Client: The target is a bacterial DUF5615 domain-containing protein: MARLLVDMNLSSEWITLLQAAGHQAVHWSEVGDPRAPDTDLMRWALNNGYAIFTHDLDFGTMLALSGAHGPSVLQVRCLNVLPDAIGPLVLSLLMTYAAEIDQGALVVADERRERVRILPLNRQG

The starting nanobody, numbered sequentially, is: QVQLVESGGGLVQAGDSLRLSCAASGRTPGIIYMGWFRQALGKEREFVAVINWPRGKTYYTDSVKGRFTISRDNAKNTVYLQMNSLKPEDTAVYYCARTDRGFGKFPTKEEQYDYWGQGTQVTVSS

In silico complex, binder last:
Amino acid sequence: MARLLVDMNLSSEWITLLQAAGHQAVHWSEVGDPRAPDTDLMRWALNNGYAIFTHDLDFGTMLALSGAHGPSVLQVRCLNVLPDAIGPLVLSLLMTYAAEIDQGALVVADERRERVRILPLNRQG
Amino acid sequence: QVQLVESGGGLVQAGDSLRLSCAASGRTPGIIYMGWFRQALGKEREFVAVINWPRGKTYYTDSVKGRFTISRDNAKNTVYLQMNSLKPEDTAVYYCARTDRGFGKFPTKEEQYDYWGQGTQVTVSS
């Protein structure tokens, strides 16, 4: 079970699918200002124990630059990011990488491949 | 345990105003929506109004829009329903409801709400 903050760039229809699969989910429009900068989403997610579900590259870049230990980010890089198109992919990722997402990870995926990096991203080693 | 307690119901004349209150017992972080439903005698319970707790945005069923106002007091964990220009058709038991789940849009269906009050009667005579 994951707790997901769904970014403004993803459909609110994701909430229904994620909750039907046993995850907690909120859309950013339900808890924050739709025009808020990404740093507000990251702070909210960290403070409330959520991972961010997004289509955007900016969150991964911010994690890399800041060296933060959270929040976890699930980033999809698919052409079609509607639940009907990639719902099974996203649910599979949440199941497979549940432990990594719980402890702090960046998961980047498309239809063919995924990569998982344990946070913080800018650590030596 | 979350408990919801409605108050403020009563008997009024058509055209009068009435204010309902619903207090949540205890402080429970994570409220996403609170709302009001009503059930007239012999009818199914129907949606009236909802407020998004974090953002204060509101949504109403068409028959009450412009006459009813839902509001909240975060410090008291209390939601209100100000009912103006009451009509006999507004006669019902009014129920407070709460959900801590997100939906991506306003939840207007009973099954979306996890906690319910016991109801307060509003009777509007003509």

Consultant: All structures here are model-generated, and the binding effects are predicted from them, not measured.

Client: What happens with P54W and F103T in the nanobody?

Consultant: Pro54, in CDR2, rests against target Val31, and the backbone of Phe103, in CDR3, hydrogen-bonds to target Glu30. The predicted effect is negative. No reliable binding pose emerges, and either mutation could be responsible. The starting design remains our reference.

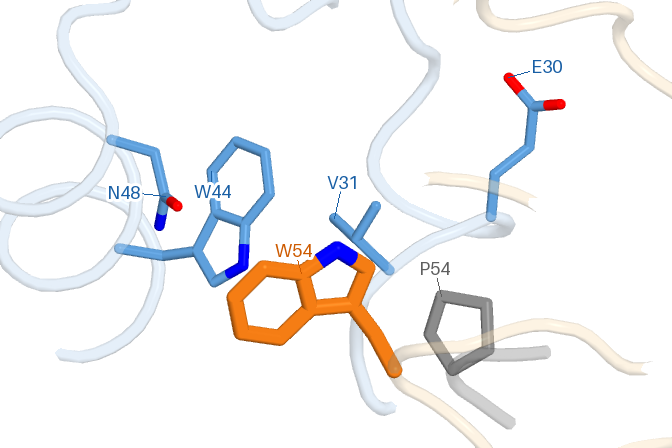
P54W near target Glu30, Val31, Trp44 and Asn48, with the old side chain gray, the new one orange and target residues blue. In every panel, a dashed line is a polar contact in that particular model; the discussion ignores those that don't recur across predictions.

Client: And P54W with K105N?

Consultant: Besides Pro54 on target Val31, this changes CDR3's Lys105, which only grazes target Glu30. The calculation is essentially indifferent, so the reference stays. Trp54 reaches target Val31 and Trp44, Asn105 remains peripheral, and binder Arg55 adds a hydrogen bond to the target's Ser29 backbone. Tryptophan can evidently fit, which casts suspicion on F103T.

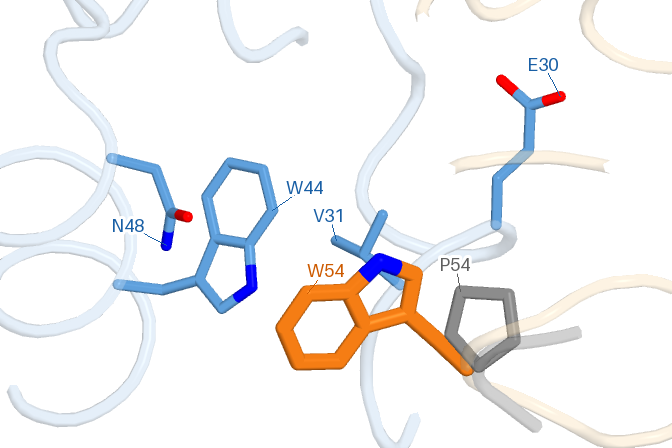
P54W beside target Val31, Trp44 and Asn48.

Client: What about F103T with F106I?

Consultant: Phe103 bonds to target Glu30 through its backbone, while nearby Phe106 has no lasting target contact. This mutant is strongly disfavored and has no dependable pose. F103T is again involved. Threonine retains the backbone group, so perhaps the ring matters for shaping the loop.

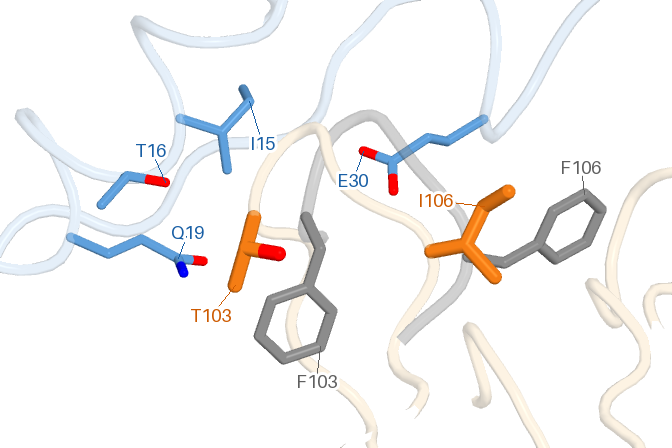
F103T and F106I overlaid on the reference pose, near target Ile15, Gln19 and Glu30.

Client: How do N52I and R55A fare?

Consultant: Both lie in CDR2. Asn52 hydrogen-bonds to the target's Glu30 backbone, while Arg55 lies against target Val31 and Gly32 and bonds to the latter's backbone. The predicted effect is strongly negative, with no convincing placement. Neither new side chain can hydrogen-bond, which may leave this target loop without polar partners.

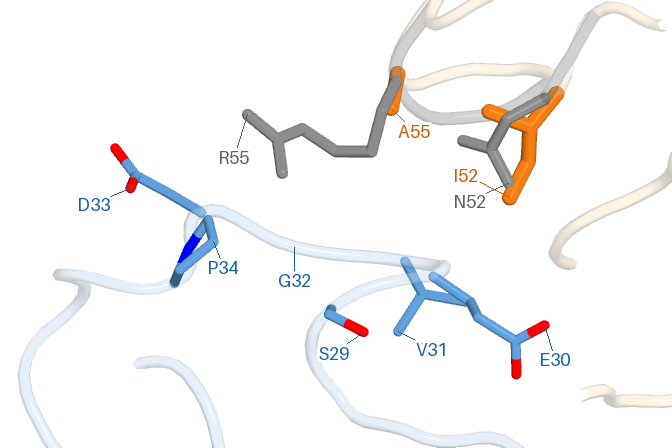
N52I and R55A overlaid on the reference pose, beside target Glu30, Val31 and Gly32.

Client: What if P54W is paired with F106I?

Consultant: Pro54 touches target Val31, and Phe106 makes no consistent contact. The calculation favors this mutant, and it becomes the reference. Trp54 spans target Val31, Trp44 and Asn48, and binder Arg55 gains the bond to the target's Ser29 backbone. The broad indole ring probably covers surface that proline cannot reach. However, P54W with K105N was neutral, so Ile106 may help indirectly despite staying off the target.

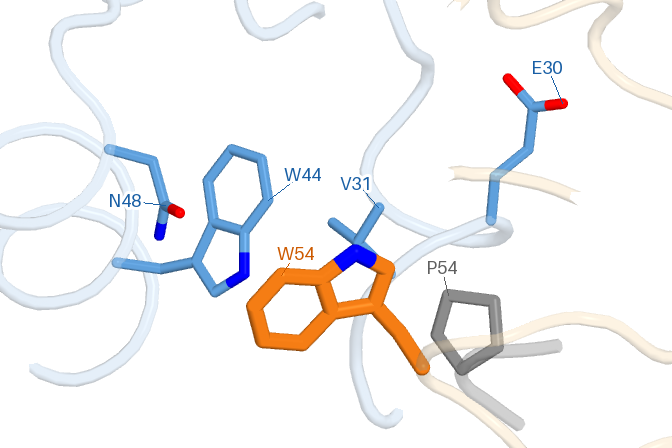
P54W with target Val31, Trp44 and Asn48.

Client: From there, what do G102D and G104N do?

Consultant: These CDR3 glycines bind through their backbones, Gly102 to target Gln19 and the Ala25 backbone, Gly104 to target Glu30. The pair is heavily disfavored, and the model cannot settle on a pose. Side chains may crowd this close approach or hinder a bend that glycine makes easily.

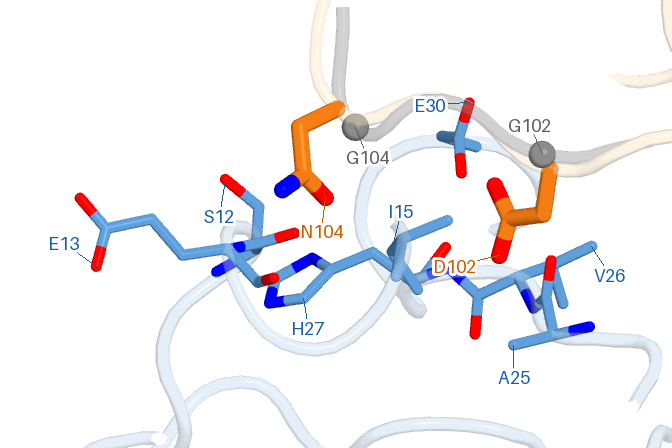
G102D and G104N overlaid on the reference pose, near target Ala25, His27 and Glu30.

Client: And Y33S with G102T?

Consultant: Tyr33, in CDR1, hydrogen-bonds to target Glu30, and Gly102 holds target Gln19 and Ala25. The predicted effect is sharply negative, leaving no trustworthy pose. Serine may be too short to reach the glutamate, and branched threonine may not fit where glycine does.

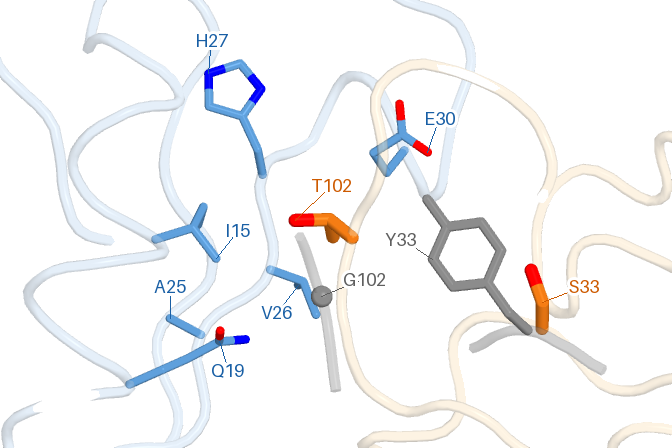
Y33S and G102T near target Gln19, Ala25 and Glu30.

Client: What about W54V and R55M?

Consultant: Trp54 covers target Val31, Trp44 and Asn48. Arg55 lies along target Val31 and Gly32, bonding to the Ser29 and Gly32 backbones. The calculation strongly disfavors the pair and finds no clear placement. Valine offers less surface and methionine cannot donate those hydrogen bonds, so both may contribute.

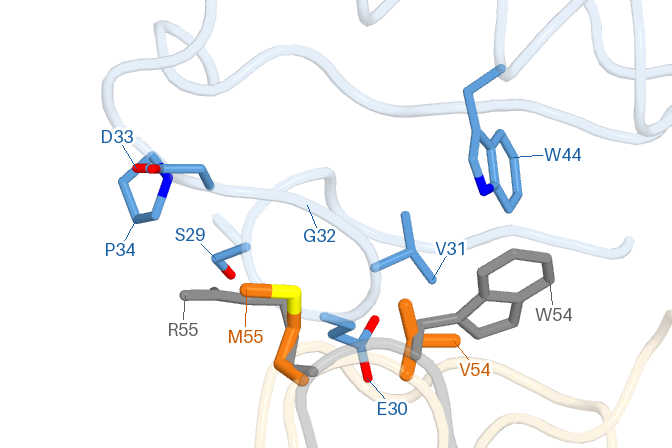
W54V and R55M beside target Ser29, Val31, Gly32 and Trp44.

Client: How about Y33F with G104D?

Consultant: Tyr33's side chain and Gly104's backbone both bond to target Glu30. A large negative effect is predicted, without a reliable pose. Phenylalanine lacks the hydroxyl, and aspartate would bring a negative charge near the glutamate. Either could explain it.

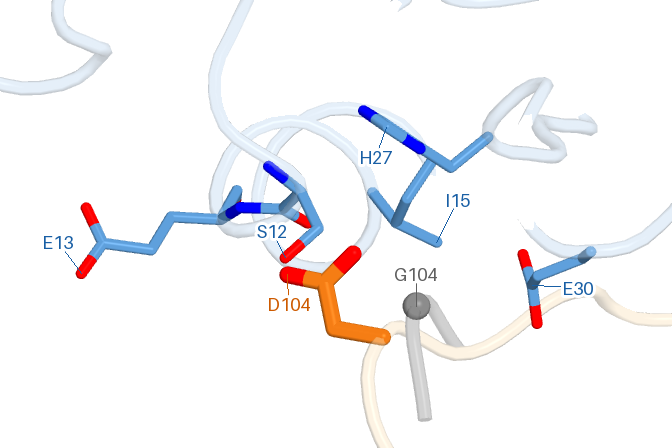
G104D overlaid on the reference pose, near target Ser12, His27 and Glu30.

Client: And I32F with R55Y?

Consultant: Binder Ile32, in CDR1, sits against target Val26, and Arg55 bonds to the target backbone at Ser29 and Gly32. This mutant is strongly disfavored, with no credible pose. The rigid rings may fit poorly here, and tyrosine is unlikely to reproduce arginine's bonding.

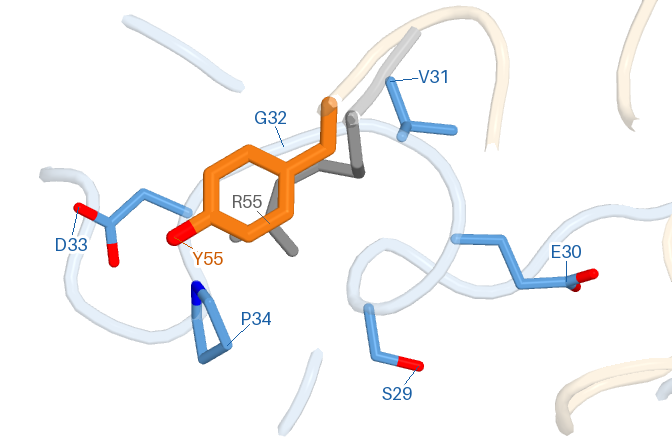
R55Y beside target Ser29, Val31 and Gly32.

Client: What comes of R55M with F103I?

Consultant: Arg55 engages target Ser29, Val31 and Gly32, while Phe103's backbone meets target Glu30. The predicted effect is very negative, and placement is uncertain. Losing a hydrogen-bond donor at 55 or the ring at 103 could each account for it.

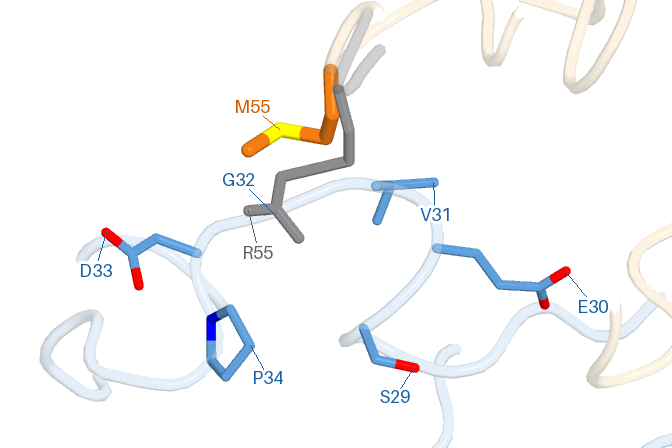
R55M overlaid on the reference pose, along target Ser29, Val31 and Gly32.

Client: What about Y33Q and F103L?

Consultant: Both original residues bond to target Glu30, Phe103 through its backbone. The calculation weighs heavily against this mutant, yielding no dependable pose. Glutamine's polarity and leucine's hydrophobicity are not enough together, suggesting that aromatic shape matters at one or both positions.

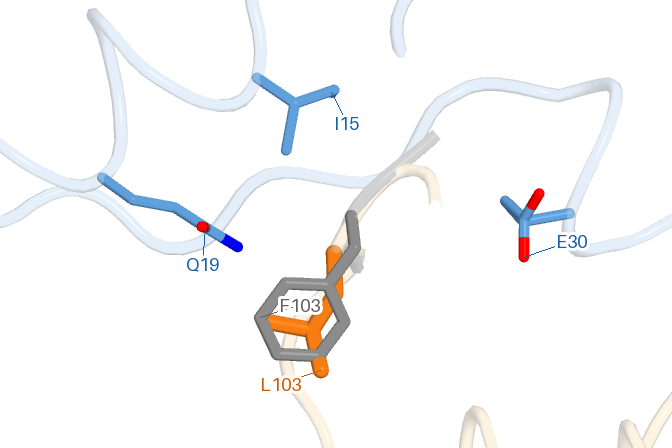
F103L near target Ile15, Gln19 and Glu30.

Client: And R55N with F103Y?

Consultant: Arg55 bonds to the target's Ser29 and Gly32 backbones, and Phe103 to target Glu30. The predicted effect is negative, though a pose survives. Tyr103 keeps the backbone bond, consistent with a ring supporting the loop. Asn55 only brushes target Ser29 and Glu30, and binder Trp54 loses target Asn48, so a looser CDR2 is the likely cost.

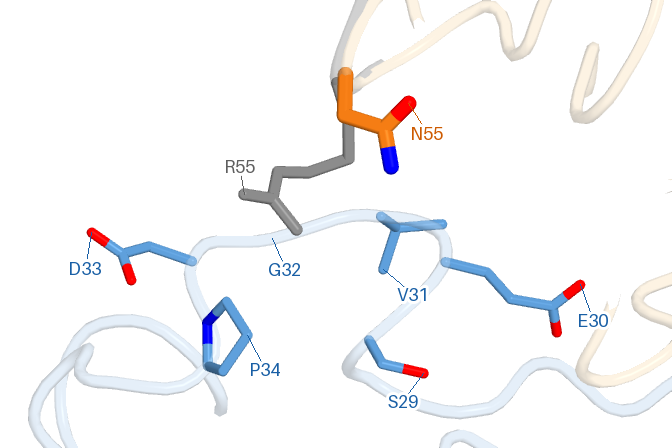
R55N beside target Ser29, Glu30, Val31 and Gly32.

Client: What happens with N52G and R55Q?

Consultant: Asn52 bonds to the target's Glu30 backbone, and Arg55 to its Ser29 and Gly32 backbones. This mutant is strongly favored and becomes the reference. Gly52 makes no lasting contact, but Gln55 takes over the Glu30 backbone bond while resting on target Val31. Binder Ile32 now reaches Val31 too. Removing the side chain at 52 may make room for glutamine and closer packing, though neither mutation is assessed alone.

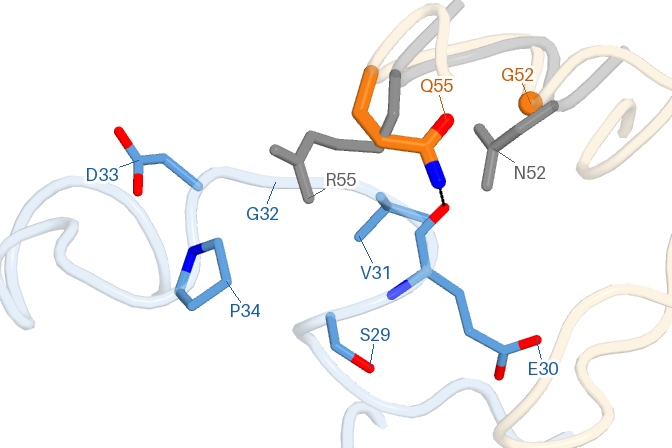
N52G and R55Q beside target Glu30, Val31 and Gly32.

Client: From that design, what about Q55N and K105N?

Consultant: Gln55 bonds to the target's Glu30 backbone and touches Val31, while Lys105 skims target Glu30. The predicted effect is about neutral, so the reference stands. Asn55 bonds to the target's Ser29 and Glu30 backbones and contacts Val31 and Gly32, and Asn105 stays marginal. Asparagine engages better than it did alongside binder Asn52 and Tyr103, perhaps because Gly52 lets it approach.

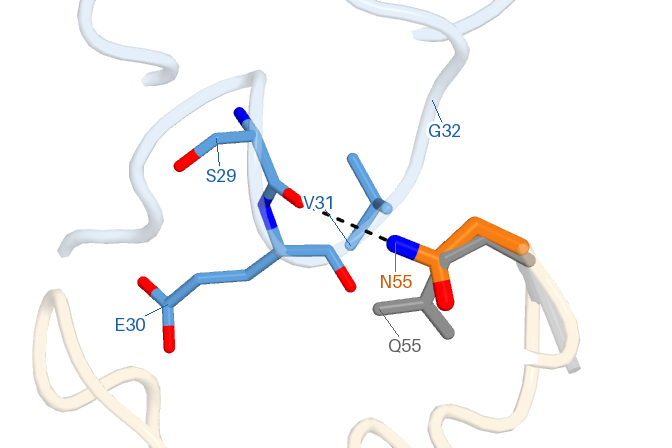
Q55N with target Ser29, Glu30, Val31 and Gly32.

Client: How do F103R and G104W fare?

Consultant: Phe103 and Gly104 both bond to target Glu30 through their backbones. The calculation strongly disfavors the pair, and the nanobody shifts to a different pose. Arg103 bonds to the target's Asp110 and Glu111 backbones, lies against Glu111, Arg112 and Arg113, and forms a salt bridge with Glu114. Trp104 finds no steady partner. The bulkier loop probably no longer fits the original site, and the new contacts do not compensate.

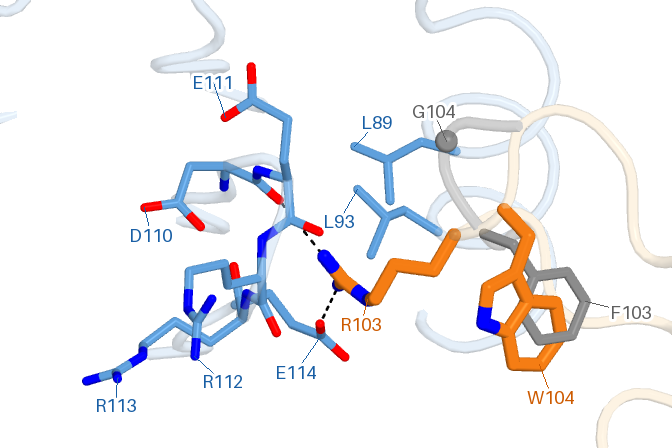
F103R and G104W near target Asp110 through Glu114, with the reference overlaid on the mutant's pose.

Client: And G102P with G104A?

Consultant: Gly102's backbone bonds to target Gln19 and Ala25, and Gly104's to target Glu30. The predicted effect is strongly negative, with no reliable pose. Proline lacks a backbone NH and restricts the loop, and even alanine's methyl may be too much at 104.

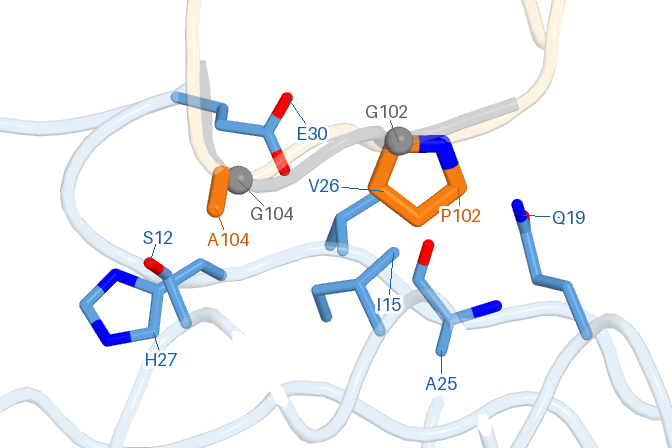
G102P and G104A overlaid on the reference pose, near target Gln19, Ala25 and Glu30.

Client: Which design is best overall?

Consultant: The one carrying N52G, P54W, R55Q and F106I. It is strongly favored over the start, although confidence in its predicted interface is only moderate.

Its sequence is: QVQLVESGGGLVQAGDSLRLSCAASGRTPGIIYMGWFRQALGKEREFVAVIGWWQGKTYYTDSVKGRFTISRDNAKNTVYLQMNSLKPEDTAVYYCARTDRGFGKIPTKEEQYDYWGQGTQVTVSS

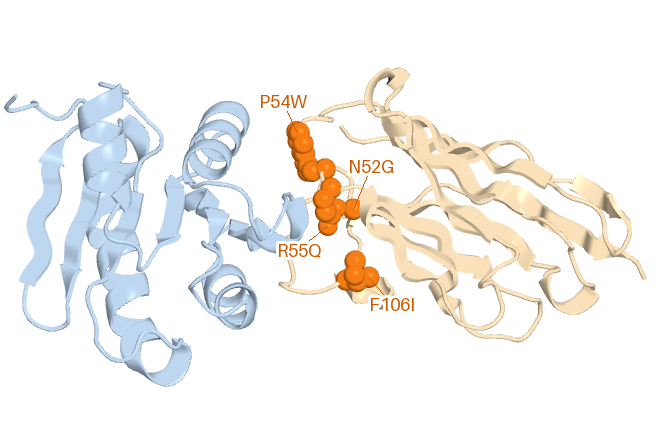
The final complex, with the target pale blue, the binder pale orange and side chains that differ from the start as orange spheres.

Client: What does this target want from a binder?

Consultant: The predictions favor surrounding target Glu30 with hydrogen bonds, from binder Tyr33 and the backbones of Phe103 and Gly104, with Gln55 bonding to the glutamate's backbone. An amide at 55 works well alongside Gly52, so a positive charge is not required there. They also favor hydrophobic cover for target Val31, with binder Ile32 extending to target Val26 and a broad Trp54 reaching target Trp44 and Asn48.

In CDR3, the calculation prefers phenylalanine at 103 and glycine at 102 and 104, with Gly102 holding target Gln19 and Ala25. Position 105 tolerates lysine or asparagine, and Ile106 is carried along without a steady contact.

The predictions argue against replacing those glycines or Tyr33, losing the ring at 103, or putting nonpolar or aromatic side chains at 55. Because every mutation comes paired with another, these preferences are inferred from patterns across mutants.